# Replacements in a minibinder against an AbiEii/AbiGii toxin family protein

The target is a nucleotidyl transferase of the AbiEii/AbiGii toxin family from Enterobacterales, possibly a single domain of it.

Target sequence: MLTKKPAVVQAFPCVTIASTQAEKLVAMLRRTAAVSRDVERVDDTSLVRHIYDTWCIVNTGSINMLQLTAFVERAINLDIQRYGNQYPQFCNSAVTELKMGLDELKNNPLHQRRYEQFVTPMVFGKQSVSWKEAYGCFRQTALSILNALPAGRHGQT

Starting binder sequence: MKMRIVPAELNGKEMLVSAEFEDGKLKLVIIYEDKAYEFEDGEGEEFKDADDEELKEFAKELLKQ

This is the structural model for those sequences.
Amino acid sequence: MLTKKPAVVQAFPCVTIASTQAEKLVAMLRRTAAVSRDVERVDDTSLVRHIYDTWCIVNTGSINMLQLTAFVERAINLDIQRYGNQYPQFCNSAVTELKMGLDELKNNPLHQRRYEQFVTPMVFGKQSVSWKEAYGCFRQTALSILNALPAGRHGQT
Amino acid sequence: MKMRIVPAELNGKEMLVSAEFEDGKLKLVIIYEDKAYEFEDGEGEEFKDADDEELKEFAKELLKQ
Repeated sequence: MLTKKPAVVQAFPCVTIASTQAEKLVAMLRRTAAVSRDVERVDDTSLVRHIYDTWCIVNTGSINMLQLTAFVERAINLDIQRYGNQYPQFCNSAVTELKMGLDELKNNPLHQRRYEQFVTPMVFGKQSVSWKEAYGCFRQTALSILNALPAGRHGQT
Repeated sequence: MKMRIVPAELNGKEMLVSAEFEDGKLKLVIIYEDKAYEFEDGEGEEFKDADDEELKEFAKELLKQ
């Protein structure tokens, strides 16, 4: 039993940015994996924008990673309830499916082309971030979050 | 301890405990009733090997204050 008593606990209002980013991360990877399986044919070219947004958030230190990770767990639960019938692989092993989405982003050059076509011009005059740097940050962030999720999300027993 | 999430329950409502221990320092975030409670302890060595149940009970005690 832990015996240490904390001196101060700080409470913050609901962090809308972290919750929103967690929902976008889960939806983006879930949909990317579904498209790669040819299960979902509608392809949203704006999804790659989130990769740049994540780099910005991580690089500025504007989000608590412990909060983001907790909100990702909540977002997975909500998406299973809302869309579970549409995404059986996601429901069976969310971590495995979302990692498939990460691999699709890496392995299919379409996503880099979309980033260069639609994201890079939009950020002109701001911090310019190459696909390699933005995706590298995004992948590292996503894997850190996914590896922290409860054992049941990993599909192992 | 690397970052991990411990799902829990307090007063019949969802409580999510996010914890990381690194270099003798505990960082903890509790998500409960749409609020985030942040706790940090630079002398957190007793948390080095804390299991899920220990973290849940610690988080509950933090929220009772």

All structures and binding effects here are computed, and none has been checked by experiment.

## S18A

S18A, in the binder's second strand, is computed to be favorable. Ser18 lies against target Leu66 and hydrogen-bonds to its backbone; Ala18 keeps only the nonpolar contact. A methyl group may suit this leucine surface better than a hydroxyl, which is costly to remove from water. The mutant becomes the best design so far.

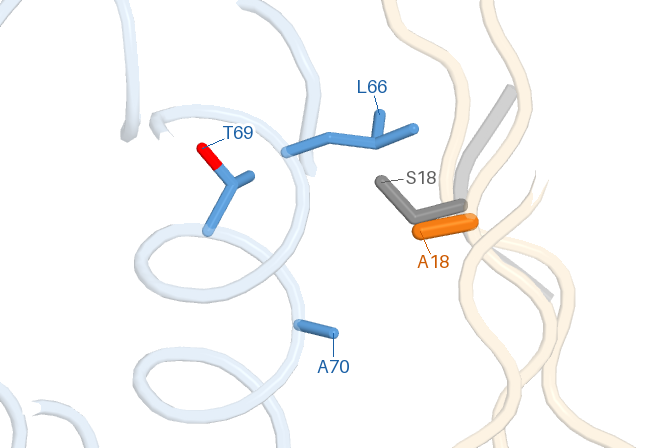
S18A near target Leu66, Thr69 and Ala70, with the old side chain gray, the new one orange and target residues blue. Each close-up shows one of several predicted models, with close polar atoms joined by dashes; the text counts only contacts that most of the models share.

## E20R

E20R, further along that strand, scores below the best design so far and is dropped. Both side chains touch target Leu66, so the local contacts do not explain the result. Elsewhere, binder Asp41 and Phe47 lose target Lys4, including the aspartate's salt bridge.

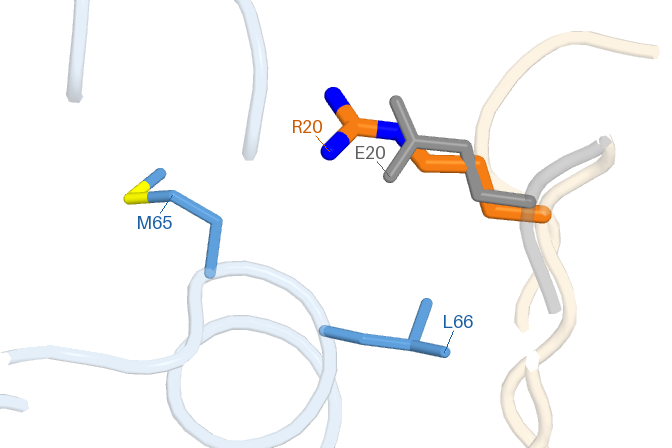
E20R beside target Met65 and Leu66.

## K35M and D41M

Together, K35M and D41M in the fourth strand are predicted to be advantageous. Lys35 has no steady partner, whereas Met35 lies across target Ala11, Phe12 and Pro13, a nonpolar stretch suited to a flexible, uncharged chain. Met41 gives up the aspartate's salt bridge to target Lys4 but touches both Lys4 and Lys5. Neither replacement can be credited alone, and both are carried forward.

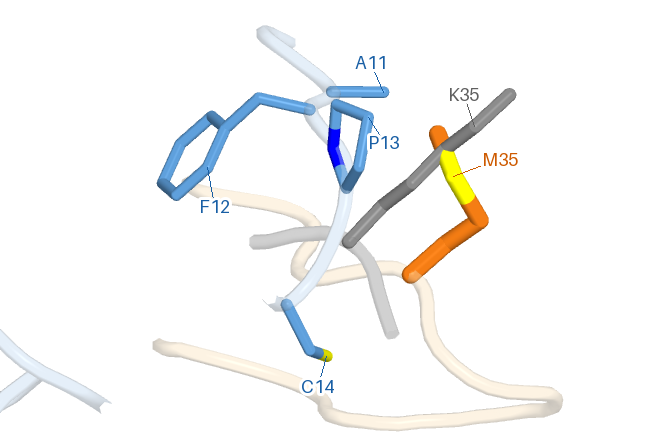
K35M with target Ala11, Phe12, Pro13 and Cys14.

## L16N, M41Y and E46A

Combining L16N, M41Y and E46A is computed to be unfavorable. On the second strand, Leu16 rests against target Glu73 and Arg74, while the polar Asn16 only grazes Glu73. Tyr41 keeps target Lys5 but loses Lys4, and Ala46 gives up a loop glutamate's faint contact with the target's N-terminus. The thinner packing may explain the decline, and none of these replacements is kept.

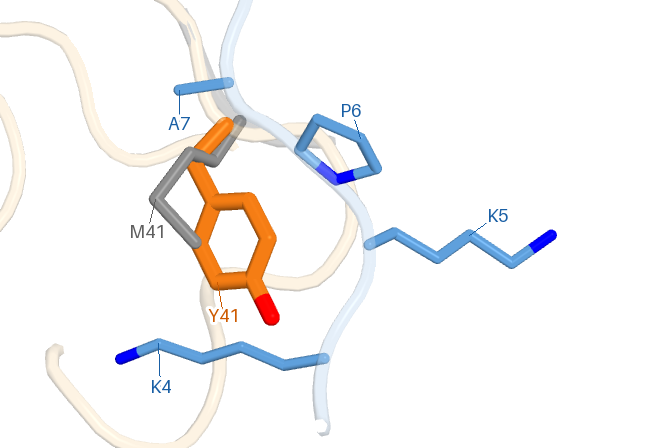
M41Y beside target Lys4, Lys5, Pro6 and Ala7.

## I5A and E20Q

The mutant with I5A and E20Q scores below the best design so far and is set aside. In the first strand, Ile5 reaches target Thr69, Ala70, Glu73 and Pro150. Ala5 loses these, touching Leu149 instead and retaining the backbone hydrogen bond to Ala148. Gln20 meets target Leu66 just as glutamate does.

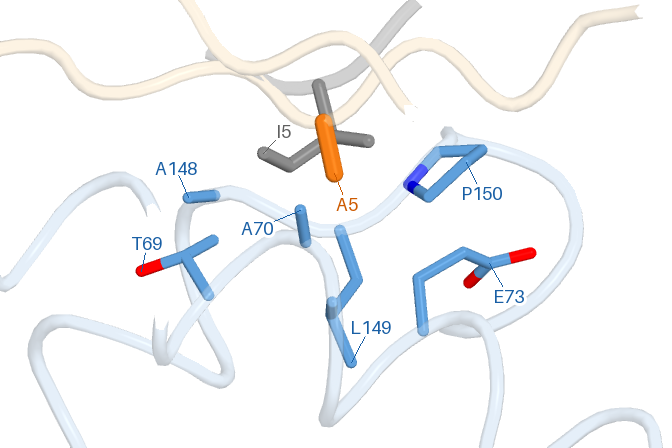
I5A among target Thr69, Ala70, Glu73, Ala148, Leu149 and Pro150.

## I5A

By itself, I5A is also computed to be unfavorable, so Ile5 stays. The backbone bond to target Ala148 again survives while the contacts with the target helix and Pro150 disappear. With the current binder neighbors, alanine probably leaves space unfilled.

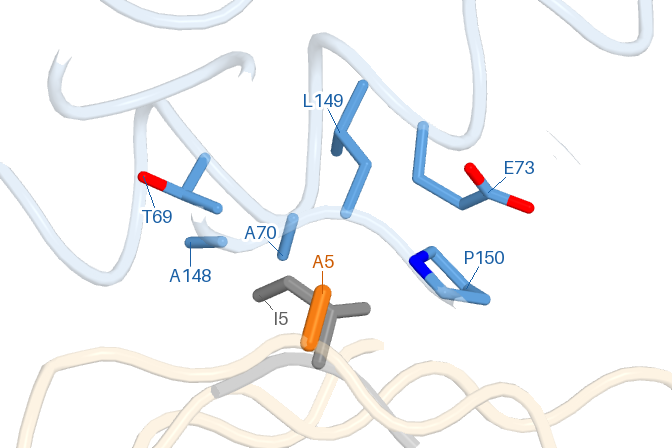
I5A alone, with target Thr69, Ala70, Glu73 and Ala148 to Pro150.

## A19F, I31L and F39I

A19F, I31L and F39I together are predicted to be severely damaging and are discarded. Beforehand, Ala19 in the second strand brushes target Leu66, Ile31 in the third meets Ala70 and Phe71, and Phe39 in the fourth meets Ala7 and Val9. The mutant cannot be placed reliably on the target, leaving no new contacts to interpret. Reshaping three strands at once may disturb the binder's sheet.

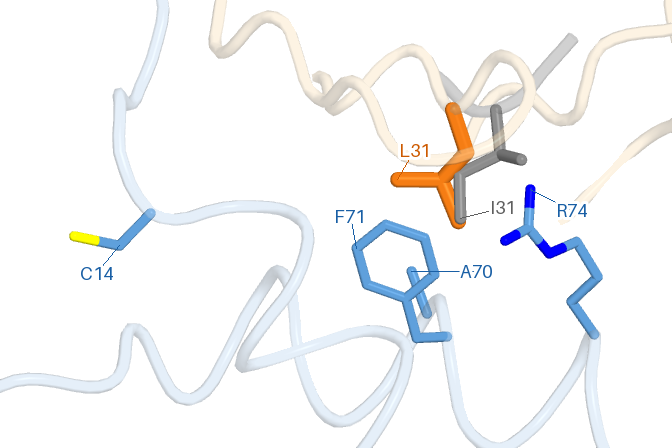
I31L near target Cys14, Ala70, Phe71 and Arg74.

## L16F, A18P and E38R

With L16F, A18P and E38R, the mutant scores far below the best design so far and is rejected. Its binding arrangement is too uncertain to read. Originally, Leu16 meets target Glu73 and Arg74, Ala18 meets Leu66, and Glu38 in the fourth strand hydrogen-bonds to Asn64 and the Gln10 backbone. Proline lacks the amide hydrogen used in strand pairing, making Pro18 a plausible but unproven cause.

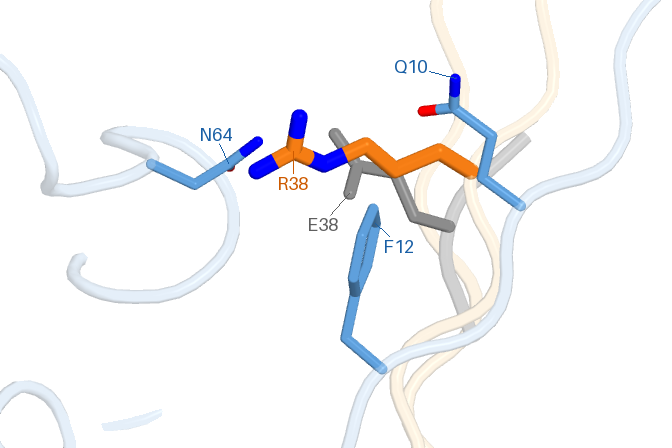
E38R near target Gln10, Phe12 and Asn64.

## L16F

On its own, L16F is computed to be strongly unfavorable, and leucine is retained. Phe16 touches target Glu73 and Arg74 just as Leu16 does, but binder Ile5 loses target Pro150. The larger ring may crowd the neighboring first strand, although the contacts alone do not account for so large a drop.

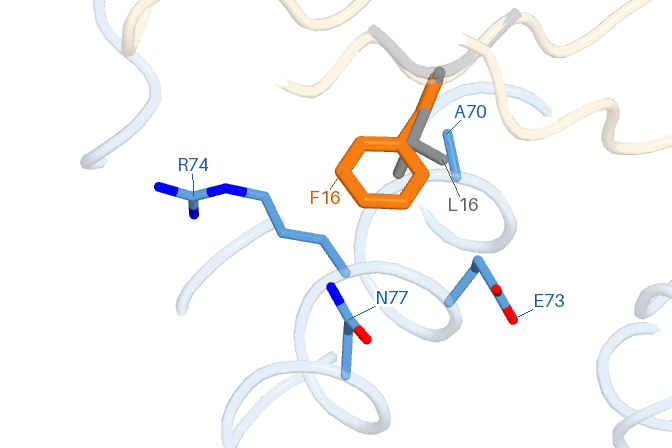
L16F with target Ala70, Glu73, Arg74 and Asn77.

## R4L

R4L, in the first strand, is predicted to be tolerated, with essentially no change. Arg4 only skims target Ala148, and Leu4 has no lasting partner, suggesting that this side chain contributes little. Binder residue 5 loses its backbone bond to Ala148 while other hydrogen bonds appear elsewhere. Arginine stays.

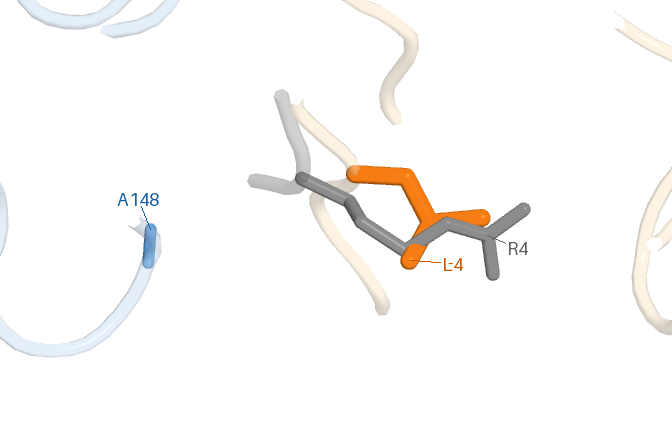
R4L beside target Ala148.

## L16F, M35E and M41E

The combination of L16F, M35E and M41E scores far below the best design so far and is not kept. Glu35 loses target Pro13 and only grazes Ala11 and Phe12, as might be expected of a charge on a nonpolar patch. Glu41 retains target Lys4 but not Lys5. Phe16 keeps leucine's partners, and binder Ile5 again loses target Pro150. Since L16F alone is already very damaging in the predictions, the glutamates' share is unclear.

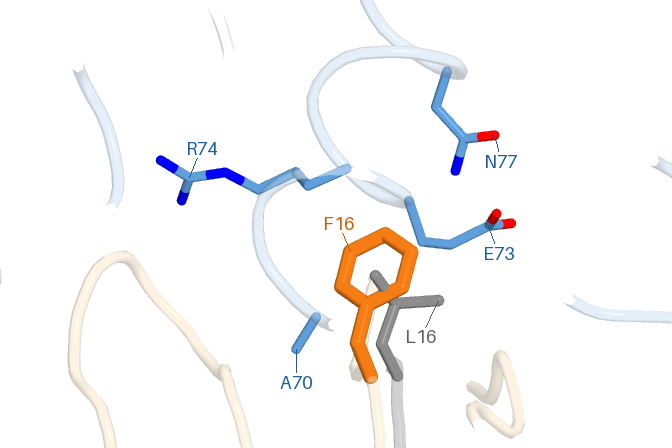
L16F in this triple mutant, near target Ala70, Glu73, Arg74 and Asn77.

## E20M, D34F and M35Y

E20M, D34F and M35Y are jointly computed to be strongly unfavorable and are dropped. Asp34, in the loop before the fourth strand, forms a salt bridge with target Arg74; Phe34 keeps only the backbone bond to Cys14. Tyr35 holds target Phe12 and Pro13 but loses Ala11, while Met20 still meets Leu66. The missing charge pair is a reasonable suspect, though it is not isolated here.

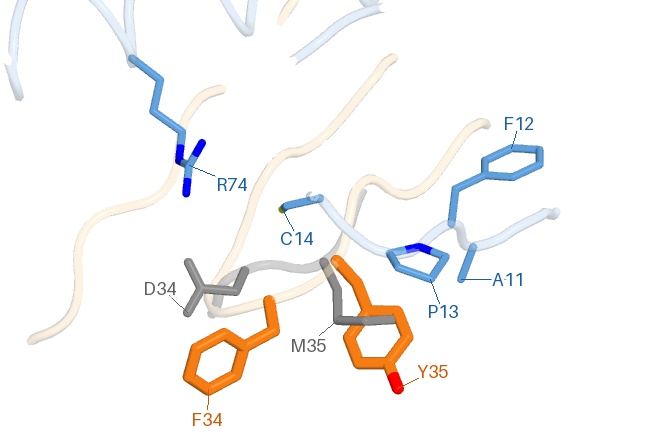
M35Y and D34F with target Ala11 to Cys14 and Arg74.

## I5A, P7S and L16F

The mutant carrying I5A, P7S and L16F scores above the best design so far and takes its place. Ala5 keeps only its backbone bond to target Ala148. In the same strand, Ser7 trades proline's contact with target Pro150 for a hydrogen bond to Glu73. Phe16 now reaches target Asn77 as well as Glu73 and Arg74. Binder Ala18 also gains target Thr69 and Ala70, and binder Glu14 hydrogen-bonds to Gln81.

I5A and L16F are each computed to be unfavorable alone, so their effects depend on context. Smaller residues in the first strand may make room for the ring and let the sheet settle against the target helix. P7S is not tested separately, so the gain belongs to the combination.

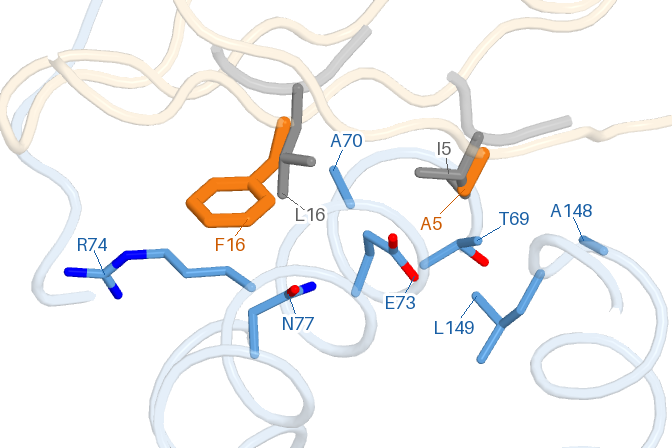
I5A and L16F among target Thr69, Ala70, Glu73, Arg74, Asn77, Ala148 and Leu149.

## A5W and D34I

Pairing A5W with D34I is predicted to be severely damaging, and both are discarded. No dependable bound arrangement emerges. Ala5 and Asp34 make backbone bonds to target Ala148 and Cys14, respectively, before the change. Tryptophan may overfill the space near Phe16, and isoleucine cannot replace the aspartate's salt bridge to target Arg74.

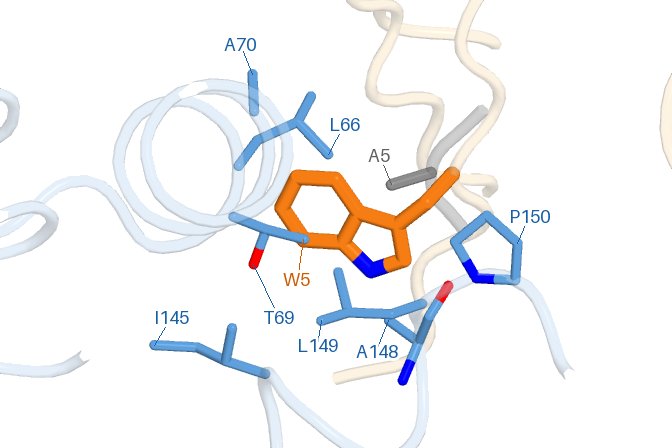
A5W laid onto the earlier design's pose, near target Leu66, Thr69, Ala70, Ile145 and Ala148 to Pro150.

## A36N and E38P

A36N with E38P, both in the fourth strand, is computed to be unfavorable and is not adopted. Asn36 preserves alanine's backbone bond and contact with target Phe12. Glu38 pairs with the backbone of target Val9 and Gln10, hydrogen-bonds to Gln10 and Gln67, and touches Phe12; Pro38 loses all of this and merely brushes Val8. Interrupted pairing between binder and target strands is the likely cost.

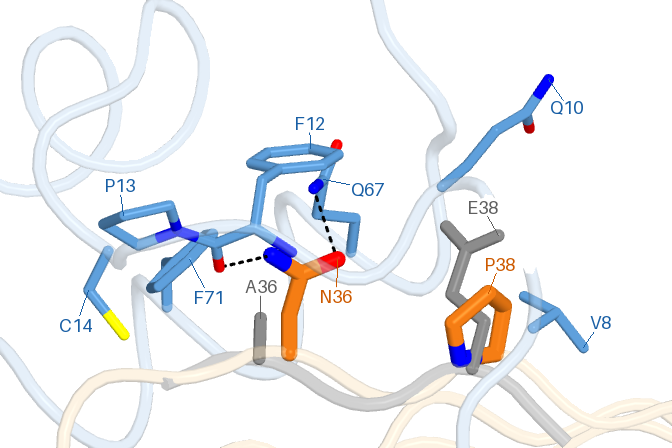
E38P and A36N near target Val8, Gln10, Phe12, Gln67 and Phe71.

## E20I and F58R

The E20I and F58R mutant scores far below the best design so far and is rejected. Ile20 still touches target Leu66, and Arg58, in the binder's helix, still touches Pro6. However, the binder sits differently: its Met3 moves from target Leu66 and Ala148 to Ala70 and Glu73, and Ala5 loses its backbone bond. Exchanging an aromatic ring for a charge may unsettle the binder's own packing.

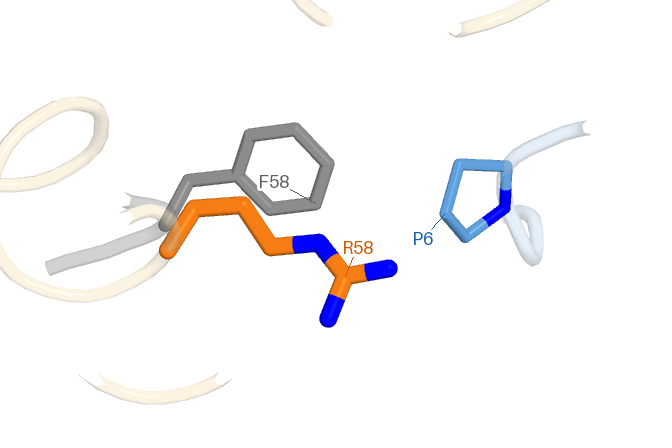
F58R beside target Pro6, with the old binder laid onto the new pose.

## R4Q, I31Y and D34G

Taken together, R4Q, I31Y and D34G are computed to be strongly unfavorable and are left out. Gln4, like arginine, skims target Ala148. Tyr31 keeps isoleucine's contacts with target Phe71 and Arg74 but exchanges Ala70 for Cys14, and binder Val29 also loses Ala70. Gly34 retains the backbone bond to Cys14 without the Arg74 salt bridge. Either the added bulk or the lost charge could be responsible.

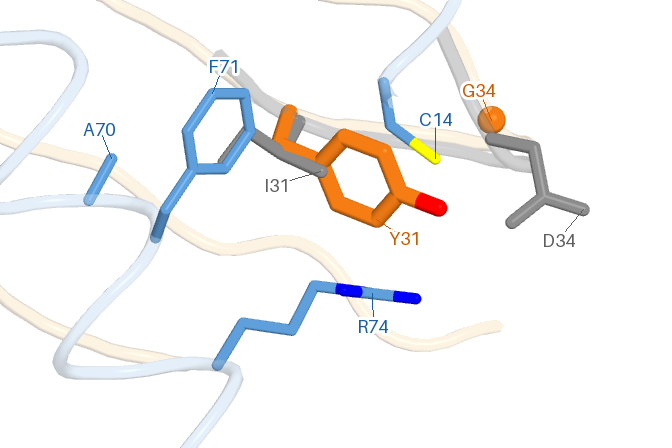
I31Y and D34G with target Cys14, Ala70, Phe71 and Arg74.

## A19G

A19G is predicted to be tolerated, scoring level with the best design so far. Alanine and glycine both make only glancing contact with target Leu66, so the methyl group appears to add little to the interface. Ala19 is kept.

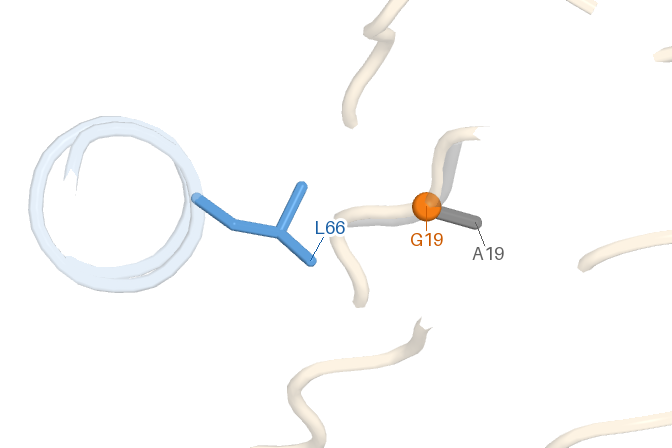
A19G beside target Leu66.

## The resulting design

The best design overall carries I5A, P7S, L16F, S18A, K35M and D41M. It scores far above the starting binder, and its interface is predicted with confidence.

Final binder sequence: MKMRAVSAELNGKEMFVAAEFEDGKLKLVIIYEDMAYEFEMGEGEEFKDADDEELKEFAKELLKQ

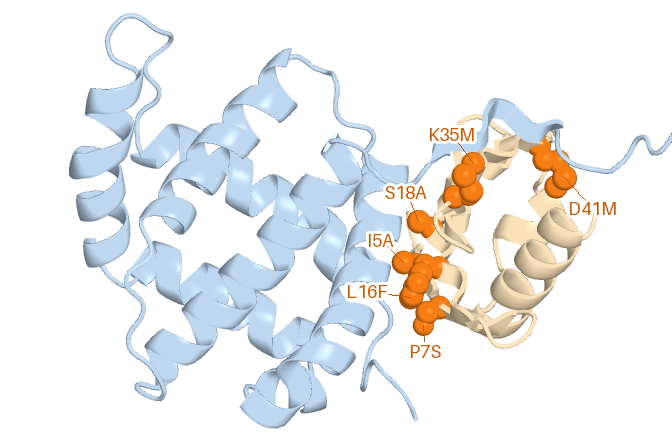
The whole final complex, with the target pale blue, the binder pale orange and side chains that differ from the start as orange spheres.

## What the predictions favor against this target

The predictions favor a binder strand that pairs with the target's N-terminal strand. Binder Asp34, Ala36, Glu38 and Glu40 make backbone bonds along target Cys14 to Ala7, so proline is best avoided here. Nonpolar side chains flank this pairing: Met35 covers target Ala11 to Pro13, while Met41, Phe58 and Leu62 gather around Pro6.

Against the target helix, the models prefer compact nonpolar residues, with binder Ala18, Val29 and Ile31 covering the surface from Leu66 to Phe71. The helix's charged residues take complementary partners: binder Asp34 for Arg74 and Ser7 for Glu73. Every mutant lacking Asp34 scores far lower, though each carries other replacements too. Glu20 is also worth keeping, for reasons the contacts leave unclear.

Binder positions 5, 7 and 16 are best chosen together. Phe16 is favored alongside Ala5 and Ser7, but is predicted to be strongly damaging beside Ile5 and Pro7. Mutants that add bulk at 5, 19 or 31, or charge at 35 or 58, also score poorly, although only combinations test these changes. Leucine at 4 and glycine at 19 are computed to make little difference.